# Mutating a nanobody against lumazine synthase

The target is a bacterial 6,7-dimethyl-8-ribityllumazine synthase, an enzyme of riboflavin biosynthesis. The site combines a helical surface, a neighbouring strand and a loop, and the binder is a 125-residue nanobody.

Target sequence: MTQIPNKSKVSTFDASGWKIGIVVAQFNSNITKQLLKNVLQRAKDYKINRSDIEVIHVAGSVEIPLLLQTMAKKGTYDALVALGCVVKGETAHFDYVCKYATEGILRVQLDHCMPIAFGVLMCDNFDQAESRTHLSGEHLDAVLHQAKATKSLK

Starting nanobody: QVQLQESGGGTVQPGGSLKLSCSAAPELDLGELTMGWFRQAPGQEREFVAGIFGVDSATYYADSVKGRFTISRDNAMNAVYLQMNSVKAEDTAVYYCAAKKNDISSTSESSFDYWGQGTQVTVSS

This is the structural model for those sequences.
Amino acid sequence: MTQIPNKSKVSTFDASGWKIGIVVAQFNSNITKQLLKNVLQRAKDYKINRSDIEVIHVAGSVEIPLLLQTMAKKGTYDALVALGCVVKGETAHFDYVCKYATEGILRVQLDHCMPIAFGVLMCDNFDQAESRTHLSGEHLDAVLHQAKATKSLK
Amino acid sequence: QVQLQESGGGTVQPGGSLKLSCSAAPELDLGELTMGWFRQAPGQEREFVAGIFGVDSATYYADSVKGRFTISRDNAMNAVYLQMNSVKAEDTAVYYCAAKKNDISSTSESSFDYWGQGTQVTVSS
């Protein structure tokens, strides 16, 4: 079977017993549903039990940070994932939405020392967003490895 | 409130089988919801039986029914089912279909947003 030789996969590890929280924006749901499916599929490669993954839907990307903060304060998650899709021209406030989500998610991560995957796509059009839905699996890889590294420093 | 409607209840002998159905009007797409079955015996609290997540249809069960009951979904029929096998007297209860939007692992009844009216299952010899 032919592979794409110039890109390597991030190795997985056994994360059985880890609890993951996912906040998914409903705006652009065709895209965000695919982002979510890819995260759930990739989580299986880390042996994360589906019953240890919690998914909460919010209206749009600006609603993500407060939910993440609520989950972080609960103290039961090993990592969180933010999933959303913002397309230029679909909203009059593209830059505002992107800035609000980005700064809010970063603030929650740092204020609570909670690893959070930034899976909010910020795209010029829907074709671009659709072509990038696979990236949510890579965002999960990054946050799980970050969480593992953070745990090793305690 | 959204109308969920259970059917398929009745009397079954110990060790027998019964299939419950849950349906909804077309405006409520059950294929996108996390669905659950609960049951309540007289004088008891309603308890979780089985669930199926909306996003990926992964299933989860109360320990008391694992290996005997199977939850499944048929999106073409807009329906969710509970296949009850090897039934016991303790399975006698009113069975409720329930739904929620979020794939939260909580099995408490308060985590479910929509409920049916219930269907009686009686296991008797």

Numbering is sequential along each chain rather than by an antibody scheme. The target's helices present K33, L36, K37, L40 and R50, its strand runs from I53 to H57, and the loop carries Q26.

Every structure and effect here is a model's prediction, untested by experiment. Each step mutates the nanobody and is compared with the working design, the best one so far.

## Step 1. What does F53->P/I104->L do?

Prediction: The effect is strongly negative. In the working design, binder F53 in CDR2 rests against target R50, and binder I104 in CDR3 against target E54 and I56. Proline removes the aromatic ring and restricts the backbone, while leucine moves a branch point. The variant has no reliable pose, and neither mutation can be singled out.

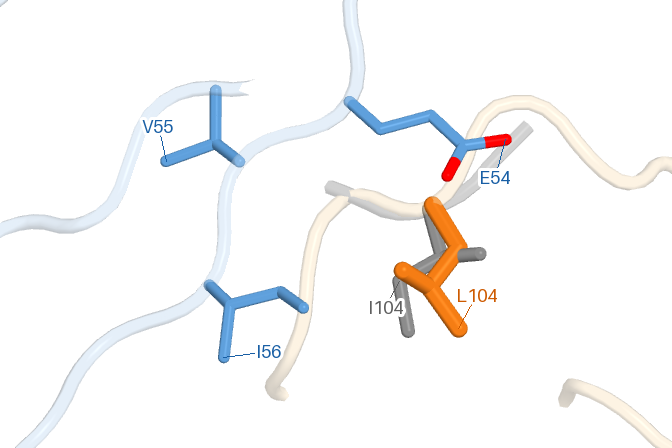
I104->L near target E54, V55 and I56, with the old side chain in gray, the new one in orange and target residues in blue. Here and below, any dashes link polar atoms that lie close in one sampled model; the discussion ignores those that don't recur across predictions.

## Step 2. How does E32->H/S105->R affect the complex?

Prediction: It destabilizes the complex greatly, leaving the pose uncertain. Binder E32 in CDR1 forms a salt bridge with target K33, which histidine cannot reproduce. Binder S105 touches target S51 and hydrogen-bonds to target E54. Arginine might pair with that glutamate, but may be too long for the space.

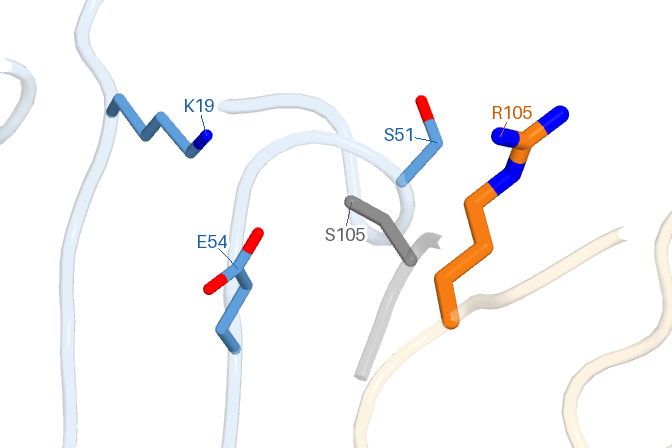
S105->R with target K19, S51 and E54.

## Step 3. What follows from N102->L/D103->K?

Prediction: The effect is negative, with no dependable pose. Binder N102 lies against target I56 and hydrogen-bonds to the backbone of target H57, a bond leucine's side chain cannot make. Binder D103 pairs its backbone with target V55 and its charge with target R50, so lysine plausibly turns attraction into repulsion.

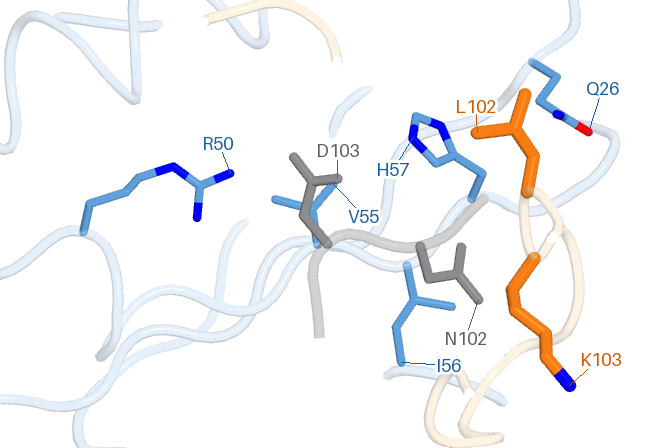
N102->L/D103->K, overlaid on the earlier pose, with target Q26, R50 and V55 to H57.

## Step 4. How does N102->Y/I104->Y fare?

Prediction: This pair destabilizes the complex. Both binder positions originally touch target I56 on the strand. Two large phenolic rings so close together could crowd that surface, though without a trustworthy pose this remains an inference.

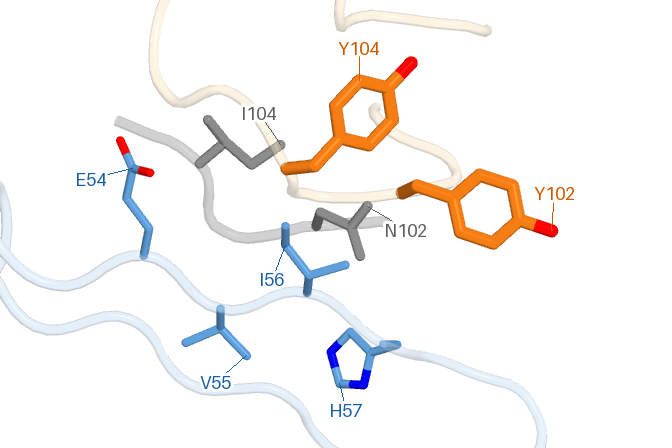
N102->Y/I104->Y, overlaid on the earlier pose, with target E54 to H57.

## Step 5. What is the effect of F53->Y/N102->W?

Prediction: It is negative, and the nanobody's placement becomes unclear. Tyrosine only adds a hydroxyl to the binder ring beside target R50. Tryptophan is the bigger change, replacing the small amide that bonds to target H57, but the two effects cannot be separated.

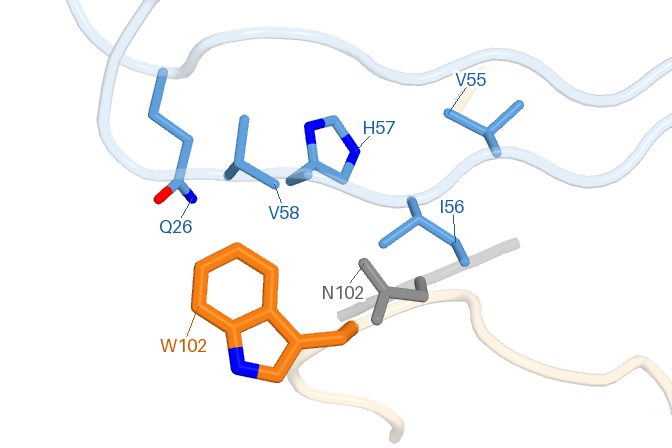
N102->W, overlaid on the earlier pose, with target Q26 and V55 to V58.

## Step 6. What happens with D56->G/N102->V?

Prediction: The complex is strongly destabilized, and no clear pose emerges. Binder D56 in CDR2 lies against target R50 and forms a salt bridge with it. Glycine removes that side chain, while valine removes the amide facing target H57. Giving up polar anchors in two loops at once may explain the size of the loss.

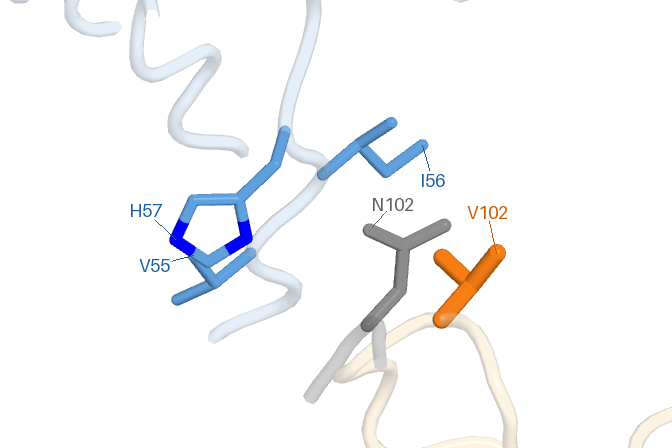
N102->V with target V55, I56 and H57.

## Step 7. What does F53->D/S106->N change?

Prediction: The effect is large and negative. Binder S106 only grazes target E54, whereas binder F53 offers target R50 a flat surface. An aspartate near arginine sounds attractive, but binder D56 and D103 already supply negative charge there. Losing the ring may be costly, although no reliable pose confirms it.

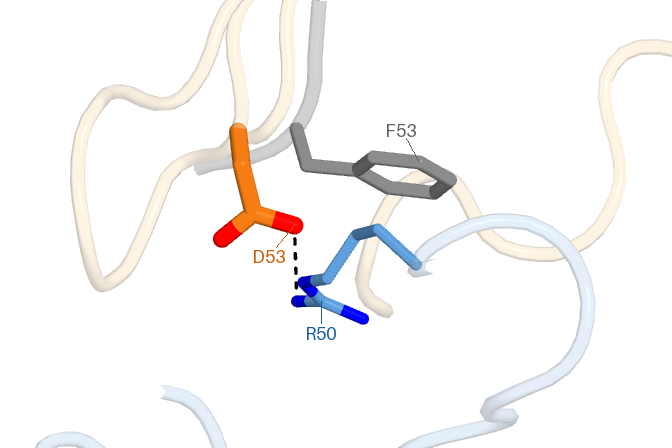
F53->D beside target R50.

## Step 8. How does the complex respond to S57->D/I104->T?

Prediction: The effect is about neutral, and the mutations are not kept. Binder position 57 has no lasting target contact as either residue. The smaller, more polar T104 still touches target E54 but loses target I56, suggesting that isoleucine's hydrophobic contact is dispensable.

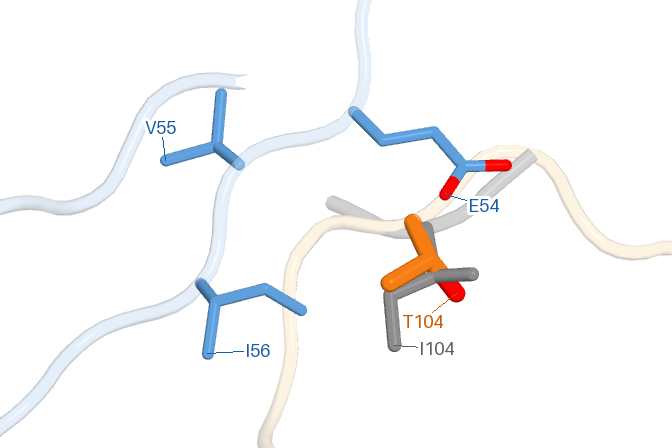
I104->T with target E54, V55 and I56.

## Step 9. What comes of D56->T/D103->K?

Prediction: These mutations greatly destabilize the complex and leave its pose unresolved. Both binder aspartates form salt bridges with target R50. Making one neutral and the other positive probably leaves that arginine facing an unfavorable surface.

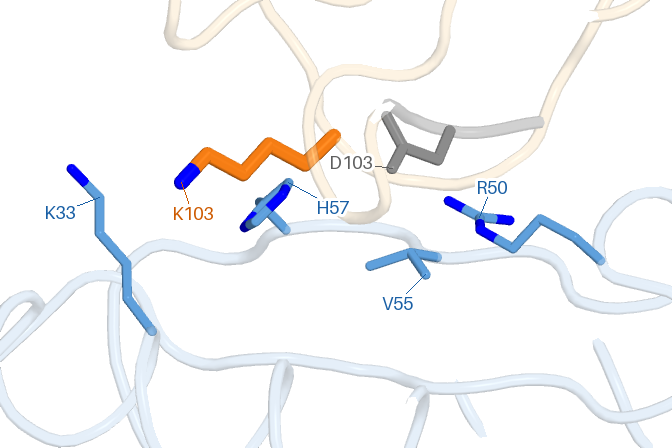
D103->K, overlaid on the earlier pose, with target K33, R50, V55 and H57.

## Step 10. What does K100->G/N102->V do?

Prediction: The effect is negative, again without a convincing pose. Binder K100 makes no persistent target contact, but glycine could loosen CDR3. Valine gives up the side-chain bond to target H57. The loss is smaller than in step 6, which shares N102->V, hinting that binder D56 matters more than K100.

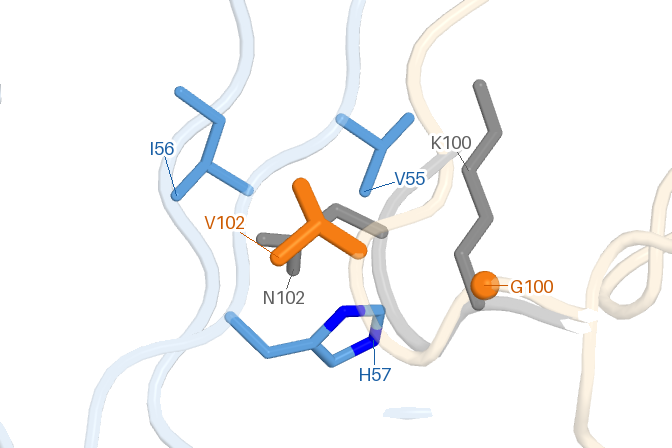
K100->G/N102->V with target V55, I56 and H57.

## Step 11. How does D56->W/S105->V affect the complex?

Prediction: Strong destabilization results. Tryptophan replaces the binder charge paired with target R50 with a bulky ring, and valine lacks the hydroxyl that binder S105 offers target E54. With the pose undetermined, either lost polar contact could be responsible.

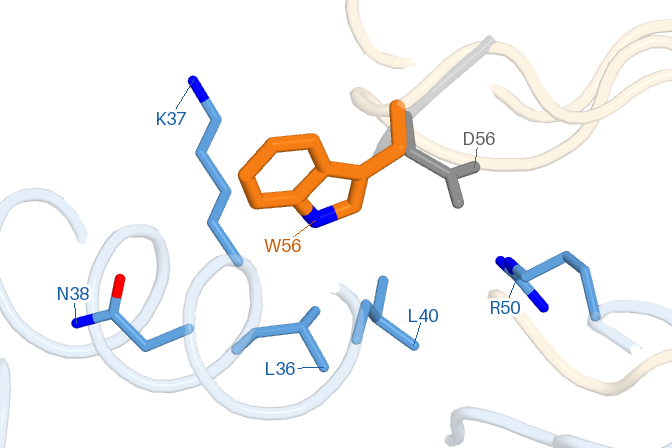
D56->W, overlaid on the earlier pose, with target L36, K37, N38, L40 and R50.

## Step 12. What follows from N102->F/I104->T?

Prediction: The effect is strongly negative, and no stable placement is found. Threonine at binder position 104 is tolerated in step 8, so suspicion falls on the phenylalanine, which cannot make asparagine's bond to target H57. The combination may also matter, since both original residues touch target I56.

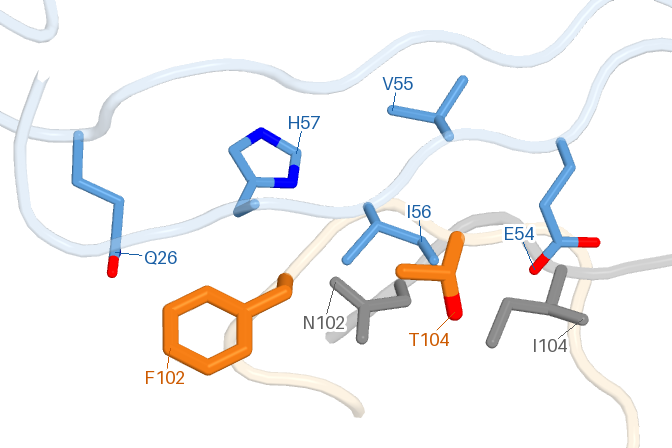
N102->F/I104->T with target Q26 and E54 to H57.

## Step 13. What is the effect of V55->W/D103->A?

Prediction: It destabilizes the complex severely. Binder V55 in CDR2 sits against the hydrophobic target residues L36 and L40, where tryptophan may be too large. Alanine also removes binder D103's salt bridge with target R50. The pose is too uncertain to divide the blame.

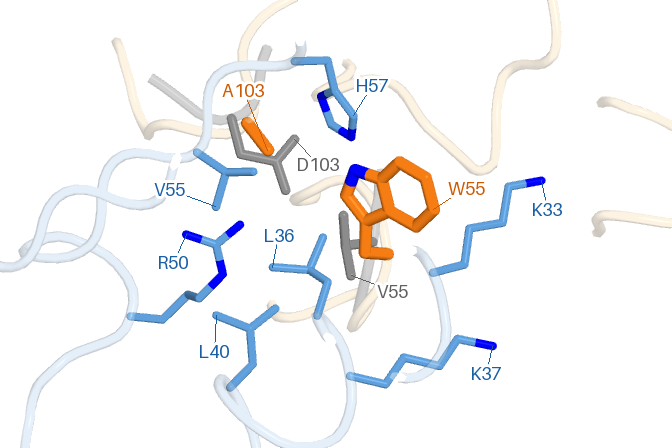
V55->W/D103->A with target K33, L36, K37, L40, R50, V55 and H57.

## Step 14. How does F53->Y/D103->P fare?

Prediction: The effect is large and negative, with no credible pose. Tyrosine keeps a ring available for target R50. Proline removes binder D103's charge and its backbone NH, and could distort the pairing with target V55. It is the likelier cause, though F53->Y also appears in the unfavorable step 5.

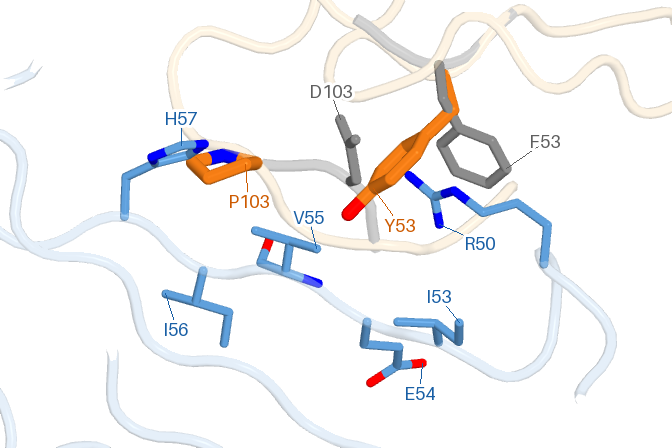
F53->Y/D103->P, overlaid on the earlier pose, with target R50 and I53 to H57.

## Step 15. What happens with D56->E/N102->V?

Prediction: The complex is greatly destabilized and its geometry unclear. Glutamate keeps the charge facing target R50 but extends it by one carbon, which may misplace the salt bridge. Valine again lacks the amide for target H57, so the result cannot be assigned to length alone.

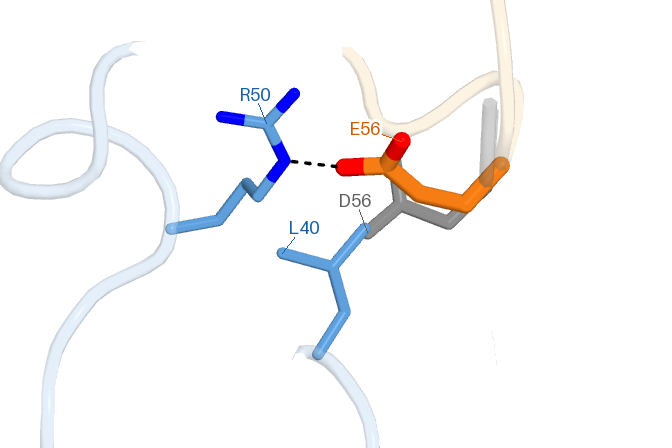
D56->E with target L40 and R50.

## Step 16. What does L33->Y/I104->D change?

Prediction: The effect is strongly positive, and this variant becomes the working design. The pose shifts. Binder position 104 gives up its packing on target E54 and I56, and the new aspartate hydrogen-bonds to the backbone of target H57. Binder N102 loses its own bond to that backbone and its contact with target I56, and now leans on H57.

Binder E32 gains a backbone hydrogen bond to target K33, and binder V55 also reaches that lysine, while binder D56 stops packing against target R50. The carboxylate at 104 plausibly anchors the new arrangement. Binder position 33 has no steady target contact before or after, but an indirect contribution from tyrosine cannot be excluded.

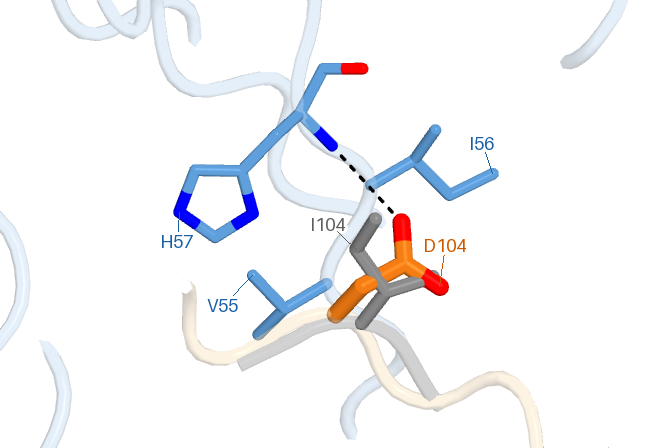
I104->D with target V55, I56 and H57, the old binder overlaid on the new pose.

## Step 17. How does the complex respond to N102->F/S105->T?

Prediction: It is stabilized, and both mutations join the working design. Binder F102 keeps the contact with target H57 and extends to target Q26. Binder T105 retains what serine does in the shifted pose, touching target E54 and hydrogen-bonding to the backbone of target V55. Binder D104 adds packing on target I56 and H57 and another hydrogen bond to H57, while binder D103 loses a salt bridge with target K33.

N102->F is also part of the unfavorable step 12. It may suit this design because D104 has taken over the backbone bond, freeing position 102 for a ring, though threonine may share the credit.

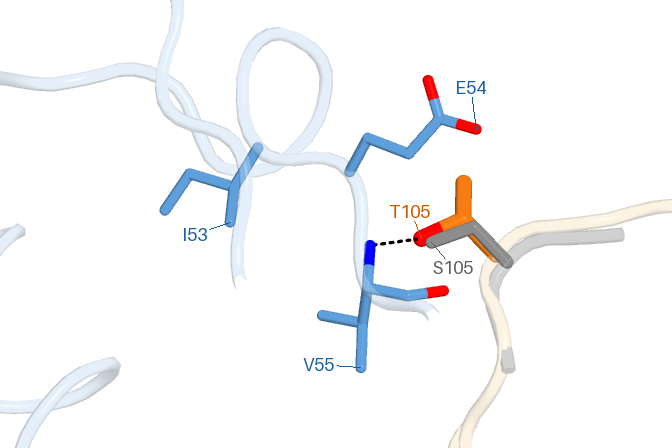
S105->T with target I53, E54 and V55.

## Step 18. What comes of V55->A/F102->T?

Prediction: The effect is strongly negative, so neither mutation is kept. Binder V55 touches target K33, L36, K37 and L40, but alanine reaches only L36. Binder T102 holds target H57 but loses Q26, and binder E32 loses its salt bridge with target K33. Binder D56 now touches target L40, and binder D103 meets target K33 and L36, but these gains apparently cannot offset the lost contacts.

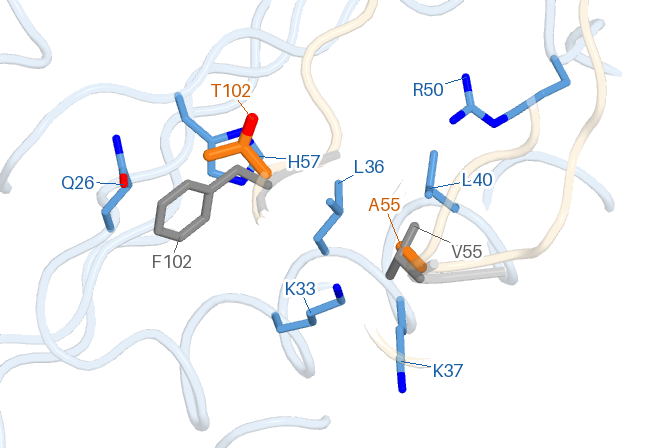
V55->A/F102->T with target Q26, K33, L36, K37, L40, R50 and H57.

## What does this target want from a binder?

The best design comes from step 17 and carries L33->Y/N102->F/I104->D/S105->T. Its modelled interface is confident, and its predicted improvement over the start is large.

Final nanobody: QVQLQESGGGTVQPGGSLKLSCSAAPELDLGEYTMGWFRQAPGQEREFVAGIFGVDSATYYADSVKGRFTISRDNAMNAVYLQMNSVKAEDTAVYYCAAKKFDDTSTSESSFDYWGQGTQVTVSS

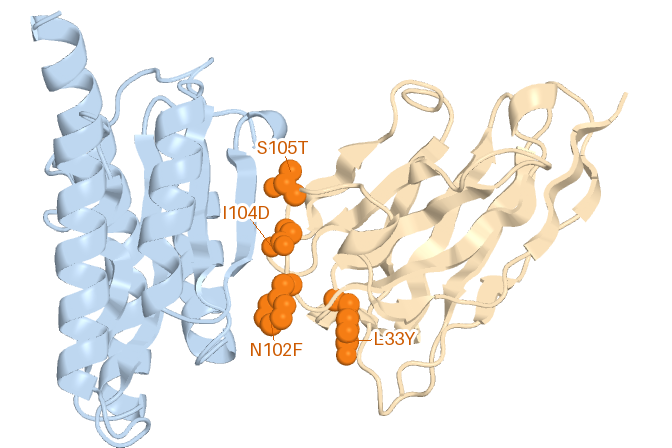
The whole final complex, with the target in pale blue, the binder in pale orange and side chains that differ from the start as orange spheres.

Along the target strand, the predictions favor an aspartate at binder position 104 to hydrogen-bond with H57, and a small hydroxyl residue at 105 to meet E54 and the V55 backbone. With these in place, they favor phenylalanine at binder position 102, against target Q26 and H57.

On the helices, they favor acidic partners for the target's positive charges: binder E32 for K33 and binder D56 for R50, with binder F53 and A58 also against that arginine. A medium-sized hydrophobic residue, binder V55, covers target L36, L40 and the neighbouring lysines.

They disfavor removing those acids, greatly enlarging or shrinking binder V55, and placing arginine or valine at binder position 105. Replacing binder D103 or putting a hydrophobic residue at 102 is unfavorable in every variant tried from the starting pose. Because all mutations come in pairs, these preferences are inferences, and position 102 shows that they can depend on the neighbouring residues.